# Mutating a nanobody against bacterial arsenate reductase

The starting design was a 114-residue nanobody (VHH) set against a largely helical patch of a bacterial arsenate reductase.

Target sequence: MTEYLKNPLSRADFERFLTLLPNPAAELVRKDKRFKALELNEADYTTPETVVAVLLEHPELMQRPIIIRGERAVLARPGEMVEELLD

Starting nanobody: DVQLQESGGGLVQAGGSLRLSCAASGSTYPILMMGWWRQAPGKEREFVARILGNGIIRLADSVKGRFTISIDSAENTLALQMNRLKPEDTAVYYCFAVFDRKYWGQGTQVTVSS

Modelled complex:
């Protein structure tokens, strides 16, 4: 069973994702054209608190998809990460 | 609910200074970020300065060296000290804060005459 993200997300939702994900907090923030257009600095968003702050301000920057099953989560890539949740 | 109260705007001559304040009230959450954005007539709202809960400060390039941002975290009061003001700084200045979600103030007018 997979769980998909819903919008809008709360502070508690982001904090839970960062607790469950094995990835560094910074990886939850997309550093794409939108990030650059907002003139944000990657070095500022490396901790759970700063990541939650920027995602509450700019929820479109959240890395997706996130798959959550119970107490486990992954940032999905084609095929591989979803299979880890099934185990 | 959270309220942001801005003050300190006004009319000033070029080269002068102003100090904006923004007091946040009504939140049960620790602050994650506060900052200032501004909007001149006919232009898009633009970033001016922010301070993150961990103390990281960022200023827009156009105001570096002239503006200083600070926060009294005990009072949840944000200040923007604006020095060496230019006519280009004329705008409505909006306080912005993130607690449980994002909040905007109503804005305060800053007008810099040449």
């Amino acid at each position: 069973m997979t769980e998909y993200l819903k919008n809008p997300l709360s502070r508690a939702d982001f904090e839970r994702f960062l607790t469950l994900l094995p990835n560094p907090a910074a990886e939850l923030v997309r550093k794409d054209k939108r990030f650059k257009a907002l003139e944000l600095n990657e070095a500022d968003y490396t901790t759970p608190e700063t990541v939650v702050a920027v995602l509450l301000e700019h929820p479109e920057l959240m890395q997706r998809p996130i798959i959550i099953r119970g107490e486990r989560a992954v940032l999905a890539r084609p095929g591989e990460m979803v299979e880890e949740l099934l185990d | 609910d959270v309220q942001l109260q801005e003050s300190g705007g006004g009319l000033v001559q070029a080269g002068g200074s102003l100090r904006l304040s923004c007091a946040a009230s009504g939140s049960t959450y620790p602050i994650l970020m506060m900052g200032w954005w501004r909007q001149a007539p006919g232009k898009e709202r633009e970033f001016v300065a922010r301070i993150l809960g961990n103390g990281i400060i960022r200023l827009a390039d156009s105001v570096k060296g002239r503006f200083t941002i600070s926060i009294d975290s005990a009072e949840n009061t944000l200040a923007l000290q604006m020095n060496r003001l230019k006519p280009e700084d004329t705008a409505v200045y909006y306080c912005f804060a993130v607690f449980d979600r994002k909040y905007w103030g109503q804005g305060t007018q800053v007008t810099v005459s040449s």

Residues are numbered sequentially along each chain, without an antibody scheme. In the binder's CDR1, Y29, P30 and L32 gathered around target R11, with L32 also reaching target E49, V52 and A53. In CDR2, L52 and I56 lay over target D44, Y45 and T50, while R50 and R58 formed salt bridges to target E57 and D44, respectively. CDR3 met target R11, L56 and E57.

All structures and binding effects described here came from computation rather than experiment. Each mutant was compared with its parent, the best design up to that point.

## 1. M33->G

Binder M33, in CDR1, grazed target A53 and E57. Removing its side chain was computed to be strongly unfavorable, and the parent was kept. The mutant could not be placed reliably on the target. Methionine may have supported the binding loops in a way its sparse contacts did not reveal.

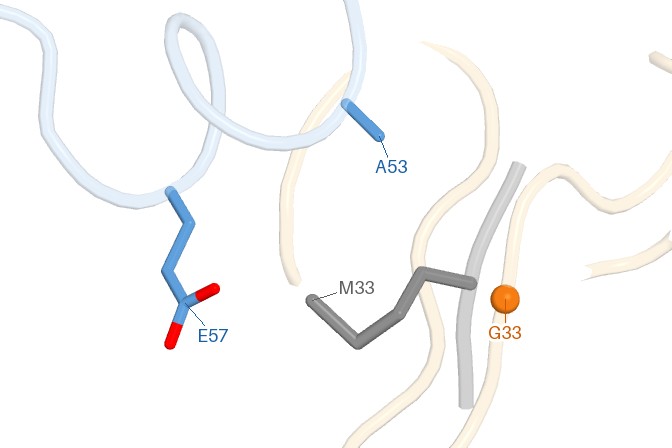
M33->G overlaid on the parent's pose near target A53 and E57, with the old side chain gray, the new residue orange and target residues blue. Here and below, any dashes link polar atoms that lie close in one sampled model; the discussion ignores those that don't recur across predictions.

## 2. D100->N

In CDR3, binder D100 lightly touched target R11 and L56. Its neutral counterpart, asparagine, came out far behind in the prediction and was dropped. No dependable binding geometry emerged. Because the two residues are similar in size, the negative charge near target R11 may have mattered.

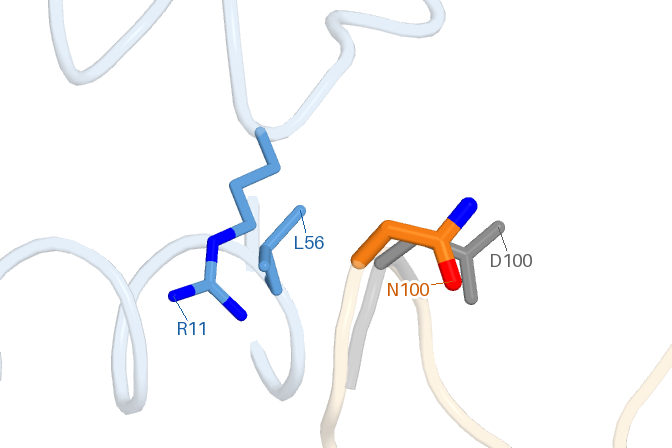
D100->N overlaid on the parent's pose, with target R11 and L56.

## 3. Y29->H

Binder Y29, in CDR1, rested against target R11. With histidine there, the nanobody was predicted to bind more tightly, and it became the parent. The smaller polar ring still rested against the same arginine, so the contacts did not explain the gain.

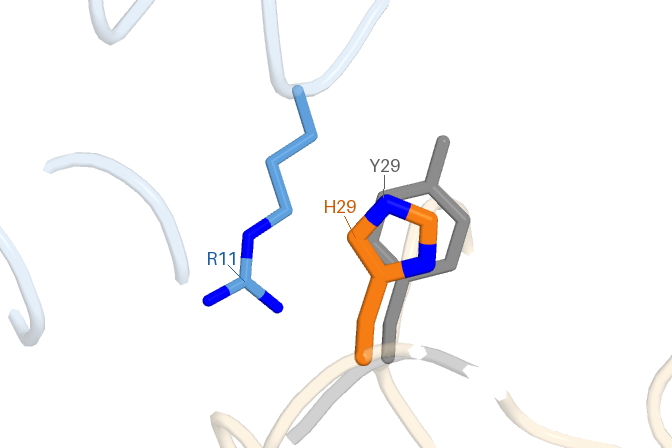
Y29->H beside target R11.

## 4. R58->Y

Binder R58, in CDR2, lay against target N41 and formed a salt bridge with target D44. Tyrosine was predicted to destabilize the complex greatly, so arginine stayed. The mutant's position on the target was uncertain, probably because a neutral ring could not replace the charge pairing.

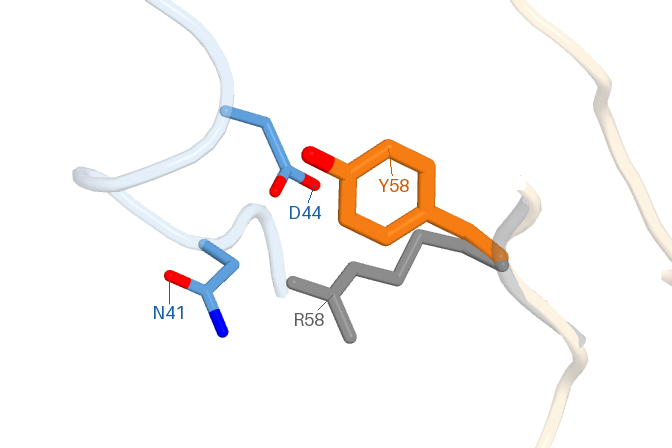
R58->Y overlaid on the parent's pose, with target N41 and D44.

## 5. F96->H

The ring of binder F96, in CDR3, leaned on target E57. The modelled interface improved with histidine, which was carried forward alongside H29. H96 kept the contact and added a hydrogen bond to that glutamate. Elsewhere, binder R50 gained a hydrogen bond to target Y45, and binder M33 eased away from target E57. A ring able to donate a hydrogen bond likely suited the carboxylate better than a nonpolar one.

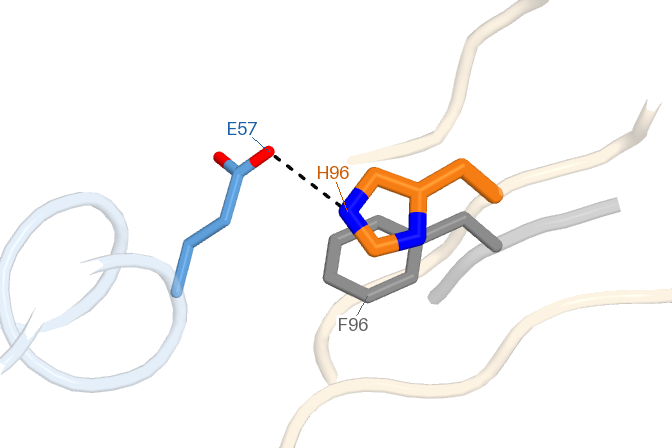
F96->H beside target E57.

## 6. H29->Q

Binder H29, which lay against target R11, was changed to glutamine. The prediction was essentially level, and histidine stayed. Q29 kept the contact and added a hydrogen bond to the arginine. The cost of ordering a flexible side chain may have offset that bond.

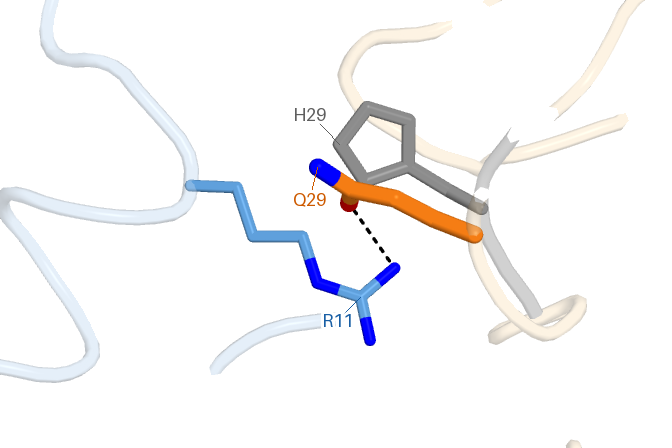
H29->Q beside target R11.

## 7. D100->L

Leucine replaced binder D100 at its glancing contact with target R11 and L56. The mutation was computed to be highly unfavorable and was discarded. The model found no trustworthy arrangement of the complex. Like asparagine, leucine removed a charge that may have helped attract the arginine or organize CDR3.

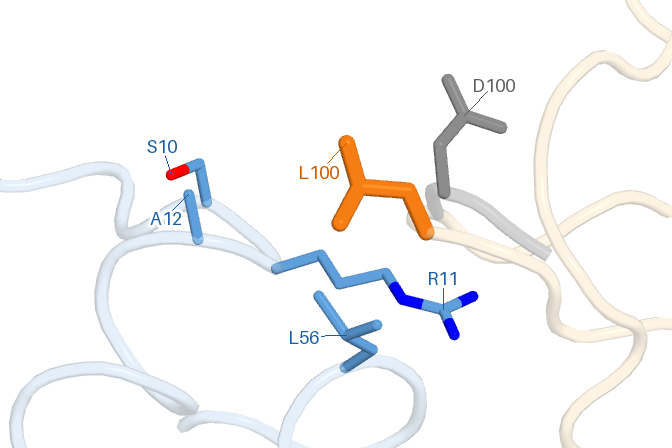
D100->L overlaid on the parent's pose, with target S10, R11, A12 and L56.

## 8. H96->N

Binder H96 both leaned on target E57 and hydrogen-bonded to it. Asparagine came out neither ahead nor behind in the prediction, leaving the parent in place. N96 kept the hydrogen bond without the packing, while binder M33 settled against target E57. Hydrogen bonds from binder P30 to target R11 and from binder R50 to target Y45 disappeared. The tie suggested that a polar partner for the glutamate mattered more than a ring.

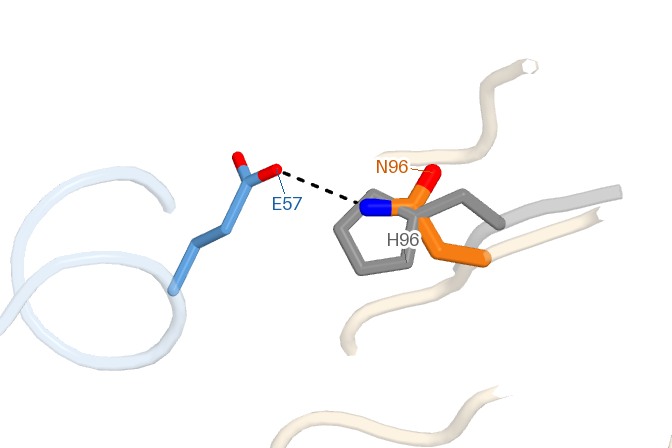
H96->N beside target E57.

## 9. M33->N

In this parent, binder M33 only brushed target E57. The shorter, polar asparagine was predicted to destabilize the complex severely and was not kept. No reliable placement emerged. As with glycine, the loss of methionine's nonpolar bulk may have unsettled the loops.

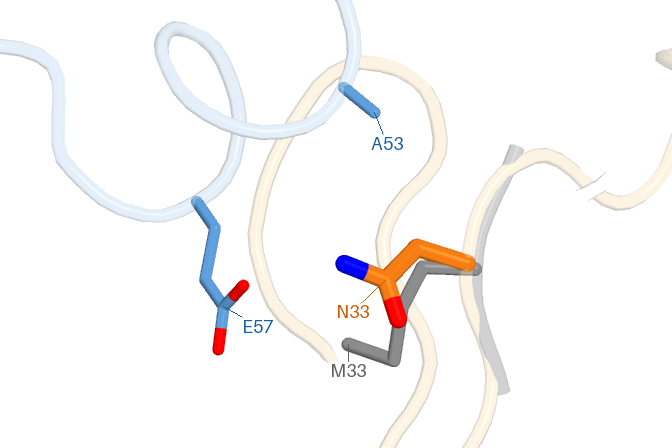
M33->N overlaid on the parent's pose, with target A53 and E57.

## 10. M33->H

Histidine put a ring in place of binder M33, at the edge of target E57. This mutant fell far behind the parent in the prediction and was set aside. Its binding geometry was unresolved. Bulk alone apparently could not substitute for a flexible, nonpolar chain.

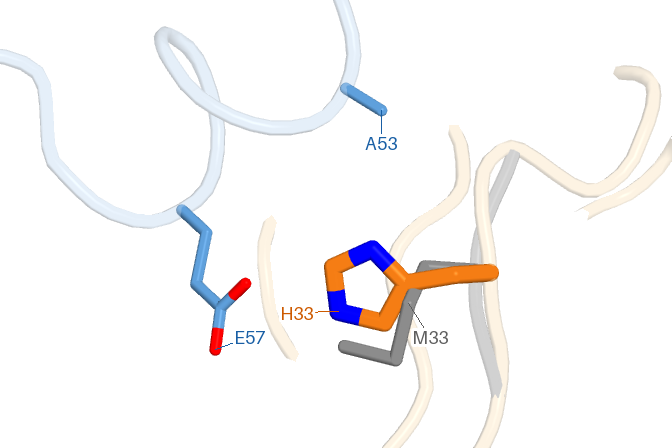
M33->H overlaid on the parent's pose, with target A53 and E57.

## 11. D100->I

Binder D100, just within reach of target R11 and L56, became the beta-branched isoleucine. Predicted binding was much weaker, so aspartate remained. The mutant could not be positioned with confidence. Polar and hydrophobic replacements had now fared alike, pointing to the carboxylate as the likely requirement.

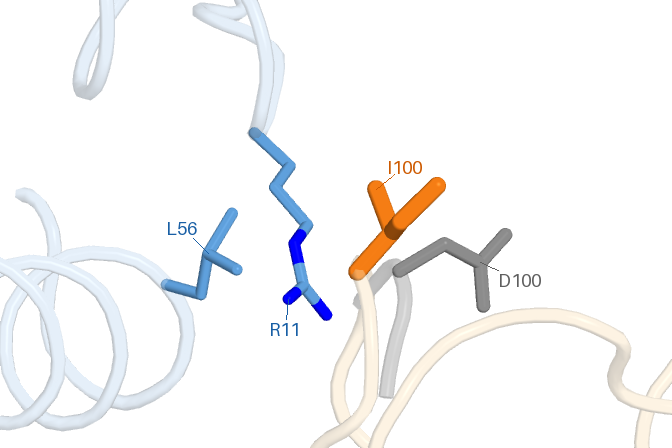
D100->I overlaid on the parent's pose, with target R11 and L56.

## 12. I56->L

In CDR2, binder I56 sat against target D44. Exchanging it for its isomer leucine was computed to be roughly neutral, and the parent was retained. Leucine made the same contact, suggesting that the exact branching mattered little here.

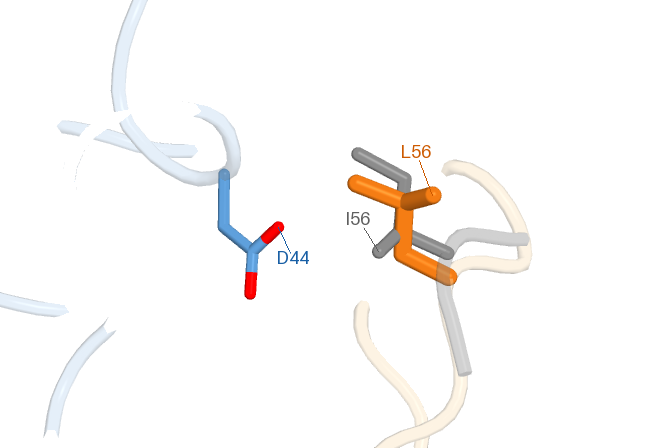
Binder I56->L beside target D44.

## 13. V98->T

Binder V98, in CDR3, nestled against target L56 and E57. The modelled interface deteriorated with threonine, and valine stayed. T98 still met target L56 but no longer the glutamate. Swapping a methyl for a hydroxyl preserved the shape, but probably made a poorer neighbor for the target's leucine.

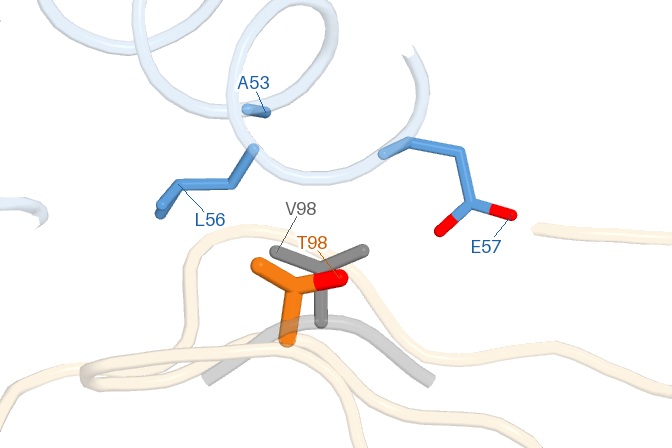
V98->T with target A53, L56 and E57.

## 14. L32->D

Binder L32, in CDR1, fitted against target R11, V52 and A53. The aspartate mutant was predicted to bind more weakly and was dropped. D32 formed a salt bridge with target R11 and still touched A53, but lost V52. Binder P30 lost its backbone hydrogen bond to target R11, and binder R50 traded its bond to target Y45 for one to the backbone of target E39. The new charge pair apparently did not repay the lost nonpolar packing.

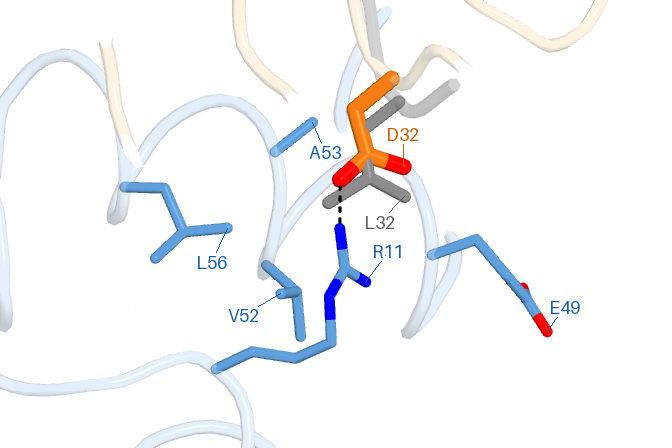
L32->D with target R11, E49, V52, A53 and L56.

## 15. M33->Y

Tyrosine replaced binder M33, which had skimmed target E57. The mutation was computed to be very unfavorable and was not adopted. Y33 pressed against that glutamate and hydrogen-bonded to it. However, binder H29, R50 and R58 lost their respective contacts with target R11, Y45 and N41. The large ring may have made its local gain by shifting the rest of the interface.

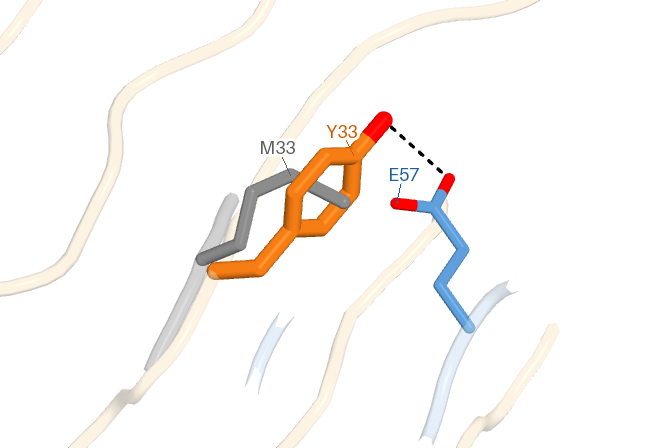
M33->Y beside target E57.

## 16. L32->Q

Glutamine, polar but uncharged, took the place of binder L32 against target R11, V52 and A53. It came out behind in the prediction, and leucine remained. Q32 reached target R11 and A53 but not V52. Binder F47 gained a contact with target E39, while binder H29 and P30 lost theirs with target R11, and binder R50 lost its bond to target Y45. As with aspartate, poorer coverage of the nonpolar patch was a plausible cause.

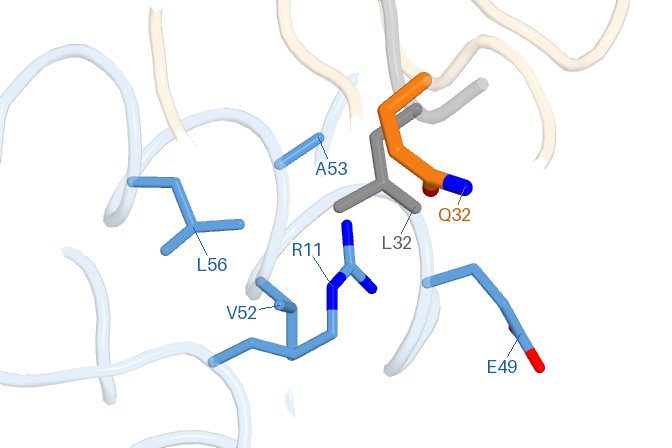
L32->Q with target R11, E49, V52, A53 and L56.

## 17. M33->S

Binder M33, in marginal contact with target E57, was shortened to serine. The mutant was predicted to bind far more weakly, and the parent stood. No credible binding arrangement was found. Small, polar and aromatic replacements had all fared badly, consistent with a structural role for methionine, although the contacts could not establish one.

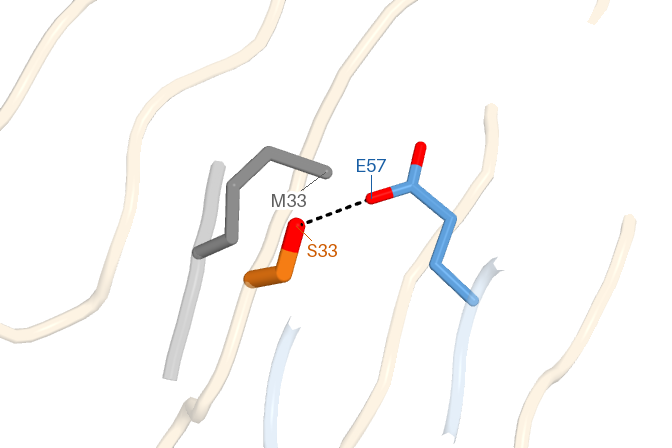
M33->S overlaid on the parent's pose, with target E57.

## The resulting design and what the target favored

Final nanobody: DVQLQESGGGLVQAGGSLRLSCAASGSTHPILMMGWWRQAPGKEREFVARILGNGIIRLADSVKGRFTISIDSAENTLALQMNRLKPEDTAVYYCHAVFDRKYWGQGTQVTVSS

The best design was Y29->H + F96->H. It came out far ahead of the start in the prediction, with moderate confidence in its modelled interface. Binder R50, initially paired with target E57, now formed a salt bridge with target D44 and a hydrogen bond with target Y45.

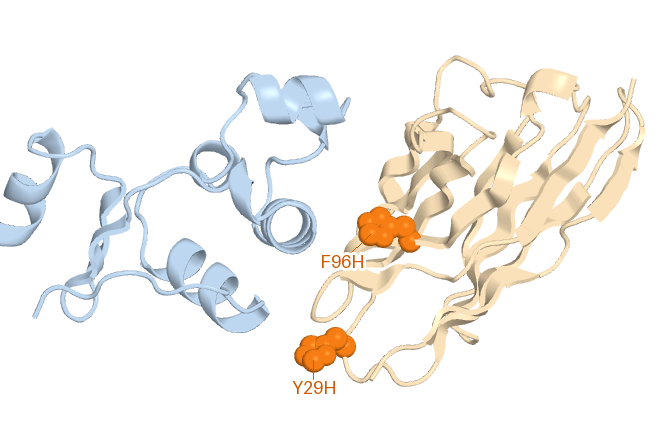
The final complex, with the target pale blue, the binder pale orange and the side chains from Y29->H + F96->H as orange spheres.

The predictions favored a binder that engaged both the target's charged residues and the nonpolar patch among them. Around target R11, they preferred histidine or glutamine at binder position 29, with backbone hydrogen bonds from binder P30 and F99. Target E57, also held by binder K102, was best matched by a hydrogen-bond donor at binder position 96, either histidine or asparagine. Target D44 paired with binder R50 and R58 and accepted isoleucine or leucine at binder position 56. Target V52, A53 and L56 were best covered by the binder's hydrophobic L32 and V98.

In the binder, the predictions disfavored polar residues at positions 32 and 98, tyrosine in place of R58, and every tested replacement of M33 or D100, however lightly those two touched the target. They also disfavored gaining a hydrogen bond or salt bridge at the expense of the surrounding fit.